Target, a 2Fe-2S ferredoxin-type domain-containing protein from Halobacteriovorax (possibly a single domain of it): MLEVIIFGQASHTQIKKITLKESDLEKTILEFLQENKIPVASSCMGEGICKKCVINENILSCFKLVKDIYNWEKPTIYISYL

Starting antibody Fv: VH: EVQLLESGGGLVQPGGSLRLSCAASGFAFEFVKMSWVRQAPGKGLELVSDIEDKQDNYATYYSDSVKDRFTISRDDSKNTLYLQMNSLRAEDTAVYYCTVGRGTSLIYWGQGTLVTVSS VL: DIQLTQSPSSLSASVGDRVTITCRASQSVLSYSTYLLHWYQQKPGKAPKLLIYRANKLQSGVPSRFSGSGSGTDFTLTISSLQPEDFATYYCQHSYSSPGTFGGGTKVEIK

This is the structural model for those sequences.
């Protein structure tokens, strides 16, 4: 059971810490953030168009899956404008 | 606006070769899995091949029906997906669709390009 | 090899009817707690369009008369009140393994 930290870069704060569930793993990261009430930008509705759902500078959260976080060096999602 | 435009289809003799291209625009091409899906005239859909993005080392997958004859590739600098088709057979006759994967579903589809393998 | 069997292969129904299409997988398509089974609509001469993903999630822009359900190896697509524009062929597809495979399709004709 992996704990994921949501960090707001503009605020310099930890917004939330979320323990992953098996039901999260096949969701997109954007879907996961929205379900956990993280105010992530979503003007393209997860369609990969607007690039507002970019996290960690270079990850398109609307197309990458929550299970991919297990392969990251640390389980932290950085959102530049929060 | 998302656009996928396939090209390179046409009439080819059995044993011949064709290369299909799919020009993409309006989305973050380099971050997504791309696929080819085909449909023989009057028949159902068949997933032909997948290619992952750079983060997954461009890993490729092929259906058994095309393995060792078809090669999927992509050029992220040109936002273009390719399918090299060699040793073509009559059963390869189909409309070939370029598709985009979101997670595990196929969210965007091009209009298709017709390949006809016939004497 | 996961085989997807759709039934019926074709059907005719009237506008306003409730239509149910089934897809049976030869083995599980469950990844963790999520069924990796999707539904597509294809109208004549057009590319397929995603309707339902992960068994029961409605794709953006798809009318709410479409719904998906199922568990284990048995899945259904339901159209609650058939409309003239729903004349099409419907496909299920799994993505549990790569490359995923499609069911044989169900052609829906409106009378």
């Amino acid at each position: 059971m992996l704990e994921v930290i949501i960090f707001g870069q503009a605020s310099h704060t930890q917004i939330k810490k979320i323990t992953l569930k098996e039901s999260d793993l096949e969701k997109t990261i954007l879907e996961f953030l929205q379900e956990n009430k993280i105010p992530v930008a979503s003007s393209c509705m997860g369609e990969g168009i607007c690039k507002k759902c970019v996290i960690n500078e270079n990850i398109l959260s609307c197309f990458k899956l929550v299970k991919d976080i297990y392969n990251w060096e640390k389980p932290t999602i950085y959102i530049s404008y929060l | 606006e998302v656009q996928l435009l396939e090209s390179g289809g046409g009439l080819v003799q059995p044993g011949g070769s064709l290369r299909l291209s799919c020009a993409a625009s309006g989305f973050a091409f380099e971050f997504v899995k791309m696929s080819w899906v085909r449909q023989a005239p009057g028949k159902g859909l068949e997933l032909v091949s997948d290619i992952e993005d750079k983060q997954d080392n461009y890993a490729t997958y092929y259906s058994d029906s095309v393995k060792d004859r078809f090669t999927i590739s992509r050029d992220d600098s040109k936002n273009t997906l390719y399918l090299q088709m060699n040793s073509l057979r009559a059963e390869d006759t189909a409309v070939y669709y370029c598709t985009v994967g979101r997670g595990t579903s196929l969210i965007y589809w091009g209009q298709g390009t017709l390949v006809t393998v016939s004497s | 090899d996961i085989q997807l069997t759709q039934s019926p292969s074709s059907l005719s129904a009237s506008v306003g009817d409730r239509v149910t299409i089934t897809c049976r997988a030869s083995q599980s398509v469950l990844s963790y707690s999520t069924y990796l089974l999707h539904w597509y609509q294809q109208k004549p001469g057009k590319a397929p369009k995603l309707l339902i993903y992960r068994a029961n999630k409605l794709q953006s822009g798809v009318p709410s008369r479409f719904s998906g359900s199922g568990s284990g190896t048995d899945f259904t697509l339901t159209i609650s009140s058939l409309q003239p524009e729903d004349f099409a062929t419907y496909y299920c597809q799994h993505s549990y393994s790569s490359p995923g495979t499609f069911g044989g399709g169900t052609k829906v004709e409106i009378k």

The site combines the loop around E47, G48 and K51, a largely hydrophobic stretch from N58 to L65, and an acidic patch formed by E22, E26 and E31. The heavy chain initially covers the first two regions and the light chain the third. Antibody residues carry the prefix H: or L: and are numbered sequentially along each chain; target residues have no prefix. All structures and effects described here are a model's predictions, plausible but untested by experiment.

The first design combines H:Q55Y and H:I107F. H:Q55 grazes I59 and K64, while H:I107 rests against F63. Predicted binding is essentially unchanged, and the starting sequence remains the working design. The tyrosine meets N58 and the phenylalanine reaches E47 as well as F63, so both rings fit without evident benefit.

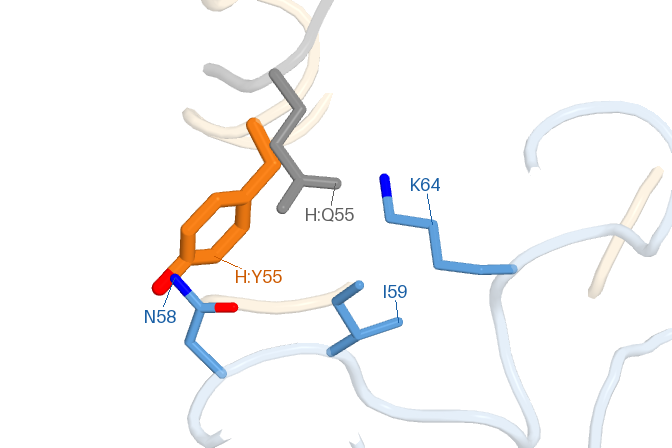
H:Q55Y beside N58, I59 and K64, with the old side chain gray, the new one orange and target residues blue. In every panel, a dashed line is a polar contact in that particular model; the description keeps to bonds found in a majority of the models.

H:F31M and L:S33L replace a ring lying on N58 and L60 and a serine touching S23. This design is expected to be a stronger binder and becomes the working design. Methionine keeps the ring's contacts and adds V54, while leucine extends to E22. A flexible chain may follow this surface better than a rigid ring, though either swap could supply the gain.

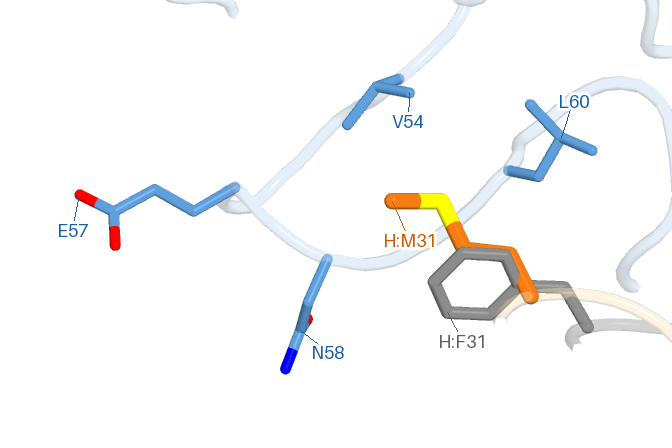
H:F31M with V54, E57, N58 and L60.

At the acidic patch come L:L36I and L:R54K. L:L36 lies against E26, and L:R54 bridges the backbone of E26 and the carboxylate of E31. The pair is predicted to impair binding severely and is discarded. The model cannot place the antibody reliably. Lysine keeps the charge but may not span both partners as a guanidinium can; isoleucine's different branching could also be responsible.

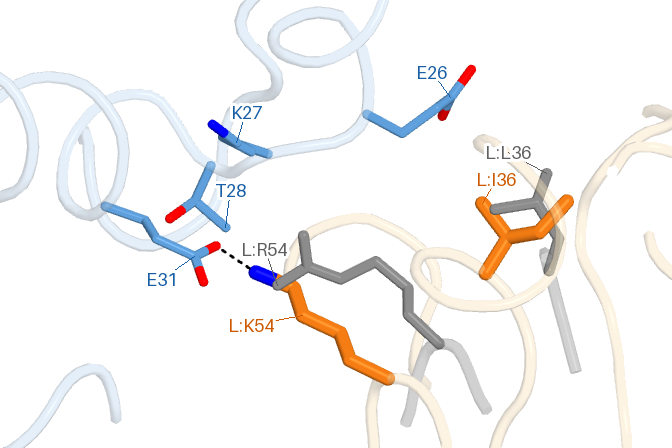
L:R54K and L:L36I near E26, K27, T28 and E31.

H:A28I is paired with L:Y96L. The alanine touches K51 and L60 and forms a main-chain hydrogen bond with G48; the tyrosine has no lasting target contact. Predicted binding is improved, and both swaps are kept. Isoleucine retains G48 and K51, and L:Y32 gains K67, but several contacts disappear, including a salt bridge from H:E30 to K51. The contacts do not explain the gain.

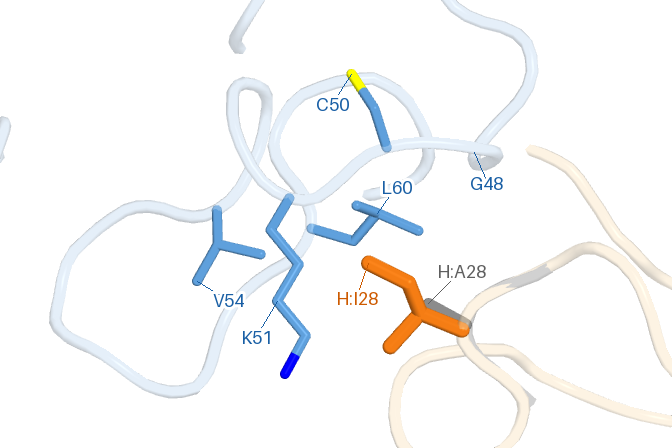
H:A28I among G48, C50, K51, V54 and L60.

H:I107L alters a neighbor of F63, and L:S98N a residue that does not engage the target. The combination is predicted to be neutral and is not retained. Leucine still meets F63, suggesting that either isomer serves, although L:R54 loses its bond to the E26 backbone.

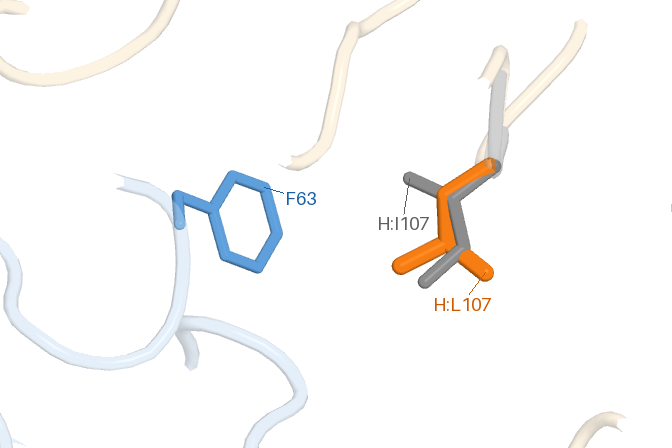
H:I107L next to F63.

L:S98N appears again with H:T104S, at a threonine that only brushes L65. The design scores level with the working design, which stands. Neither new residue holds a target contact, so both positions seem peripheral.

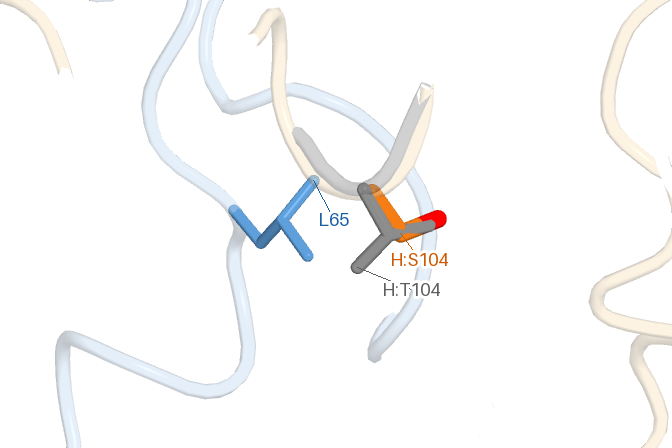
H:T104S near L65.

L:S31Y and L:Y32K change adjacent residues: the serine hydrogen-bonds to E26, and the tyrosine spreads across E22, L25, E26 and K67. This design scores far below the working design and is dropped. L:Y31 touches E26 without the hydrogen bond, while L:K32 forms a salt bridge with E22 but gives up E26 and K67. An exposed ion pair apparently cannot repay those losses.

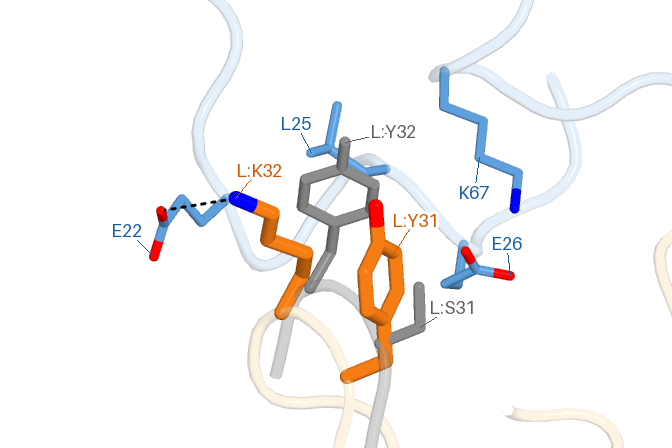
L:Y32K and L:S31Y facing E22, L25, E26 and K67.

In the third heavy-chain loop, H:G101Y and H:R102L replace a glycine skimming F63 and an arginine lying against it. Predicted binding is reduced, so neither is kept. Leucine adds M45 and C62, and the tyrosine still only skims F63, but H:I28 loses G48 and K51 and H:I107 leaves F63. The reshaped loop may shift the heavy chain on the target.

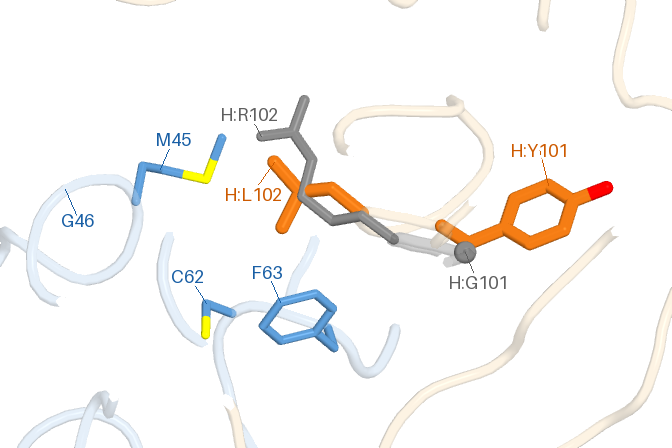
H:R102L and H:G101Y with M45, G46, C62 and F63.

The next design carries H:Q55V, H:G101T and H:I107L. The glutamine now touches I59 and hydrogen-bonds to K64; the glycine lies at the edge of F63 and the isoleucine against it. Together the swaps are predicted to be beneficial, and all enter the working design. Valine trades the hydrogen bond for contact with N58, while the F63 contacts stay much the same. Threonine might stiffen the loop, but no swap is isolated.

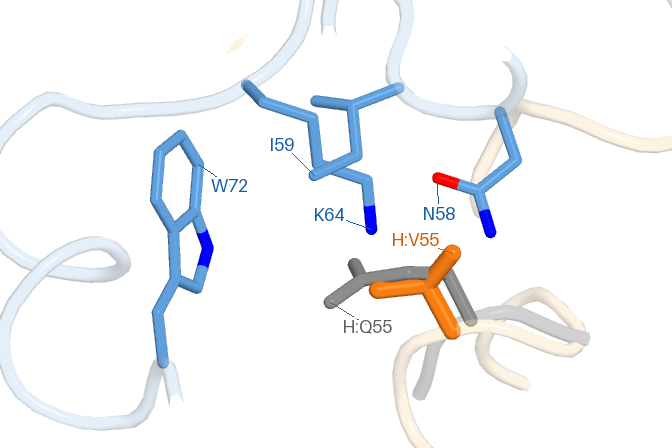
H:Q55V beside N58, I59, K64 and W72.

H:D53Y, H:G103F and L:Y32F affect, respectively, a salt bridge to K64, a main-chain hydrogen bond with F63, and the ring covering E22, L25, E26 and K67. The result is expected to be a much weaker binder and is set aside. No dependable binding geometry emerges. Losing the charge pair and crowding the backbone bond are both plausible causes; the missing hydroxyl cannot be judged separately.

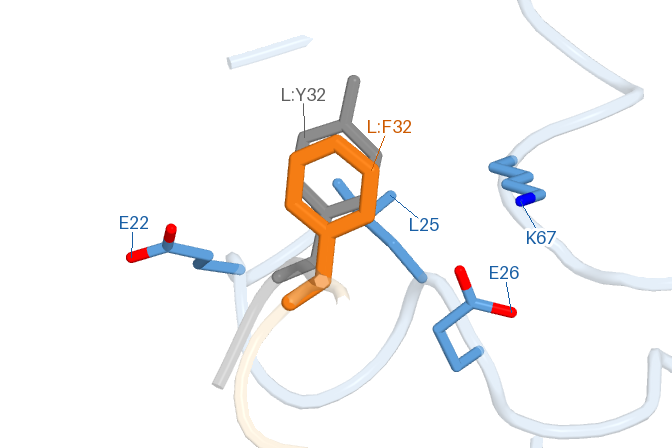
L:Y32F with E22, L25, E26 and K67.

H:V32Y and H:G103A enlarge a valine touching F63 and the glycine bonded to its backbone. They are predicted to be strongly deleterious and are not adopted. Again the placement of the antibody is uncertain. Space around F63 may be too tight for an extra ring, or even for a methyl group where the main chains meet.

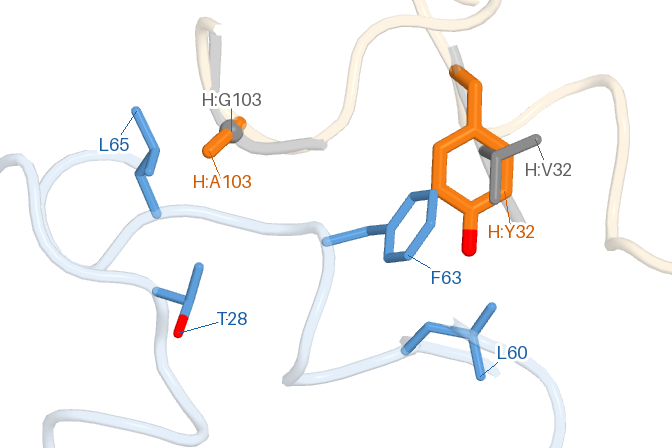
H:V32Y and H:G103A near T28, L60, F63 and L65.

H:Y108I and L:Y32G remove two tyrosines, one hydrogen-bonded to the E47 backbone, the other covering E22, L25, E26 and K67. The design scores below the working design, which is retained. Isoleucine makes no lasting contact and glycine only grazes E22, so the lost bond and the lost surface probably both contribute.

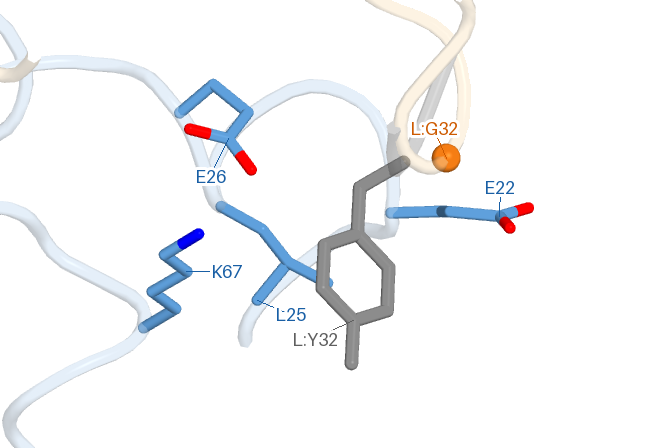
L:Y32G opposite E22, L25, E26 and K67.

H:R102N and H:L107P both change side chains that flank F63. Predicted binding is sharply reduced, and the swaps are discarded. Asparagine still reaches F63, but proline does not. Despite new contacts with M45, C50 and L60, the hydrogen bonds to the backbones of E47, G48 and F63 vanish, suggesting a distorted loop and a displaced heavy chain.

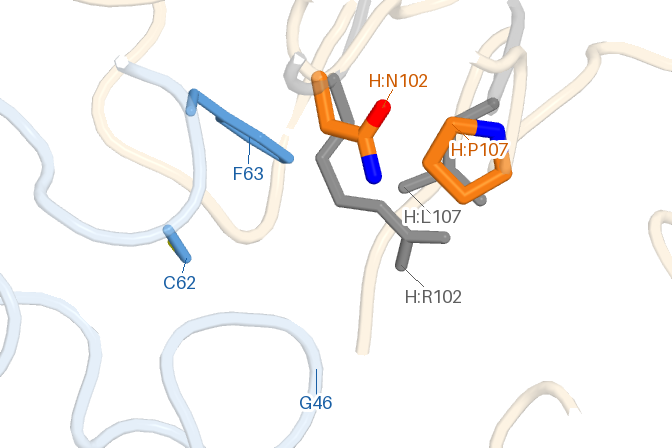
H:R102N and H:L107P with G46, C62 and F63.

H:F27R replaces a ring that brushes G48 and I49, while H:V100I lengthens a side chain touching F63. Little change in binding is predicted, and the working design stays. Isoleucine keeps F63, and the arginine sits near the similarly charged K51. H:I28 moves from G48 and K51 to L60 and F63, perhaps compensating for the lost bond.

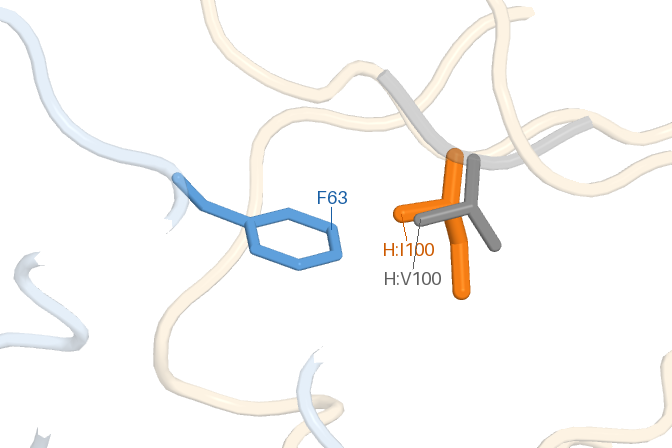
H:V100I against F63.

H:V55Q and L:L33G revisit a valine on N58 and I59 and a leucine on E22 and S23. The pair is predicted to be neutral and is not carried forward. Glutamine recovers its hydrogen bond to K64, while glycine loses touch with the target. Unless these effects cancel, neither the valine nor the leucine is essential.

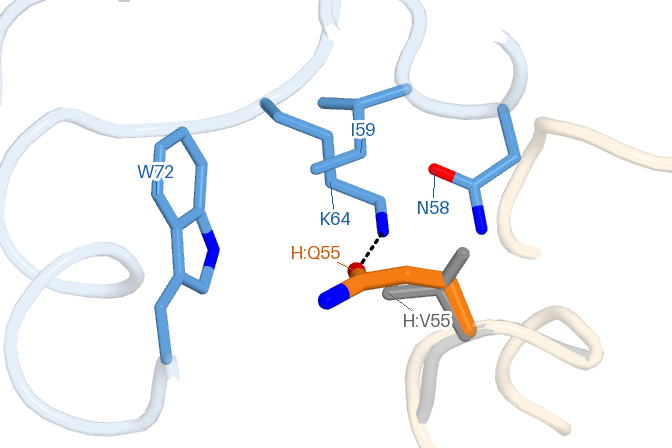
H:V55Q with N58, I59, K64 and W72.

H:R102Q, H:G103D and H:Y108H alter residues that hold the F63 side chain, the F63 backbone and the E47 backbone. This design is expected to be a far weaker binder and is dropped. The model finds no trustworthy arrangement of the complex. That matches the other replacements of H:G103, though each comes with further swaps. Trading positive for negative charge near an acidic surface may add to the cost.

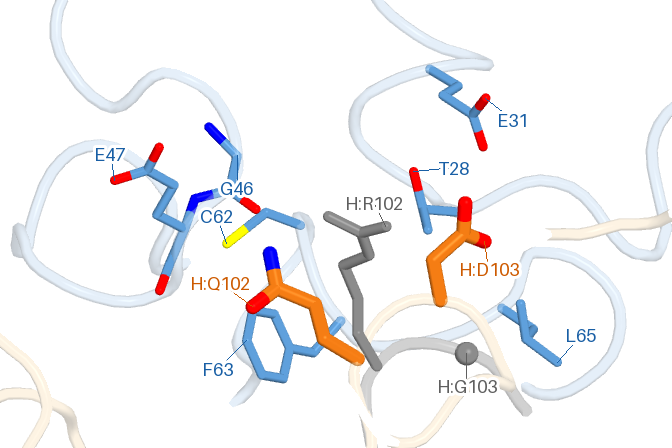
H:R102Q and H:G103D, overlaid on the working design's pose, with T28, E31, G46, E47, C62, F63 and L65.

H:E30D and H:E52P change two glutamates, the former now without a steady partner and the latter just within reach of K64. These swaps are predicted to improve binding and join the working design. Neither new residue engages the target, so contacts offer no explanation. Proline might help preorganize the loop carrying H:D53.

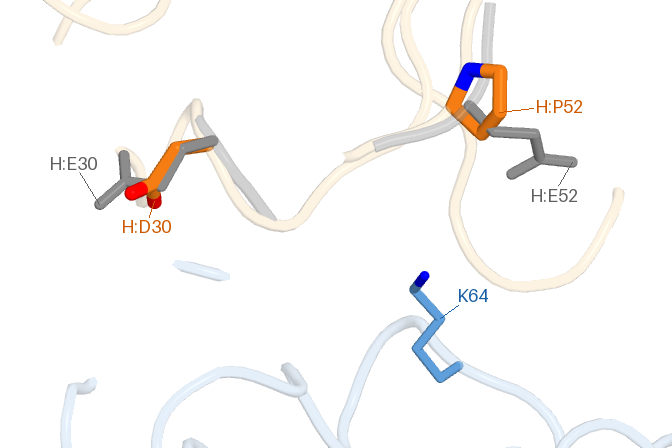
H:E52P and H:E30D near K64.

H:L107D and L:S31T replace the leucine against F63 and the serine hydrogen-bonded to E26. The design scores far below the working design, and neither swap is kept. Aspartate leaves F63, probably because a carboxylate is poorly suited to that nonpolar face. Threonine touches E26 but loses the hydrogen bond despite having a hydroxyl.

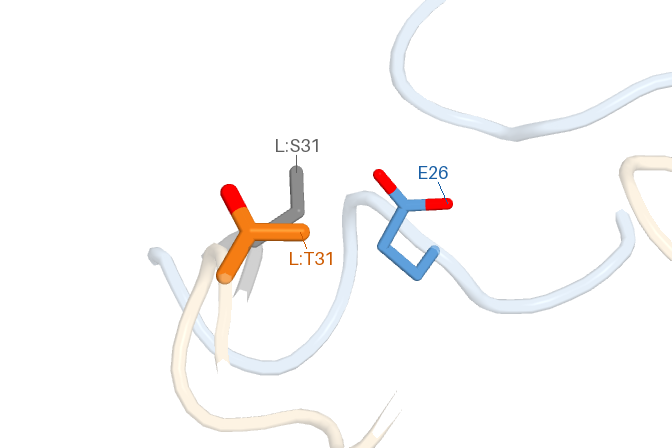
L:S31T beside E26.

The best design carries H:A28I, H:E30D, H:F31M, H:E52P, H:Q55V, H:G101T, H:I107L, L:S33L and L:Y96L. It has a confidently modelled interface and is expected to be a much stronger binder than the starting antibody.

Final sequence: VH: EVQLLESGGGLVQPGGSLRLSCAASGFIFDMVKMSWVRQAPGKGLELVSDIPDKVDNYATYYSDSVKDRFTISRDDSKNTLYLQMNSLRAEDTAVYYCTVTRGTSLLYWGQGTLVTVSS VL: DIQLTQSPSSLSASVGDRVTITCRASQSVLSYLTYLLHWYQQKPGKAPKLLIYRANKLQSGVPSRFSGSGSGTDFTLTISSLQPEDFATYYCQHSLSSPGTFGGGTKVEIK

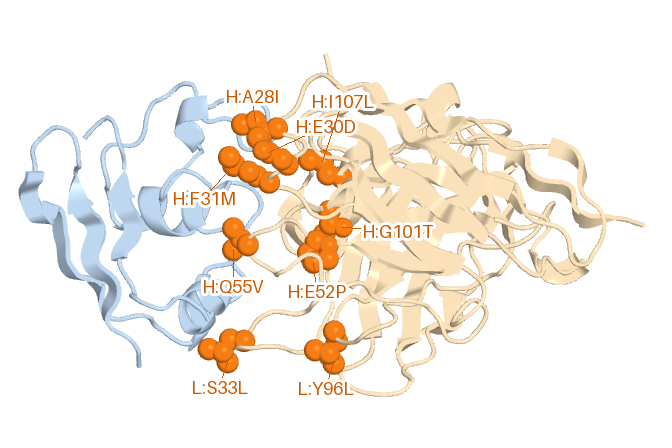
The final complex, with the target pale blue, the antibody pale orange and side chains that differ from the start as orange spheres.

The predictions favor a binder that surrounds F63 closely, using H:V32, H:V100, H:R102 and an uncharged, hydrophobic side chain at H:107, where isoleucine, leucine and phenylalanine all fit. Hydrogen bonds to the target backbone frame this core: H:G103 with F63, H:R102 with G46, H:Y108 with E47 and, less critically, H:I28 with G48. Nearby, methionine at H:31 suits V54, N58 and I59, while H:D53 and H:D56 pair with K64. Position H:55 is permissive.

At the acidic patch, the predictions favor serine at L:31 to bond with E26, tyrosine at L:32 to cover E22, L25 and E26, leucine at L:36, and arginine at L:54 to span E26 and E31. They disfavor any side chain at H:103, a bulky ring at H:32, proline or aspartate at H:107, and loss of H:R102, H:D53 or the tyrosines at H:108 and L:32. Because swaps are always made in groups, these preferences are inferences, firmest where several designs agree, as at H:102, H:103 and L:32.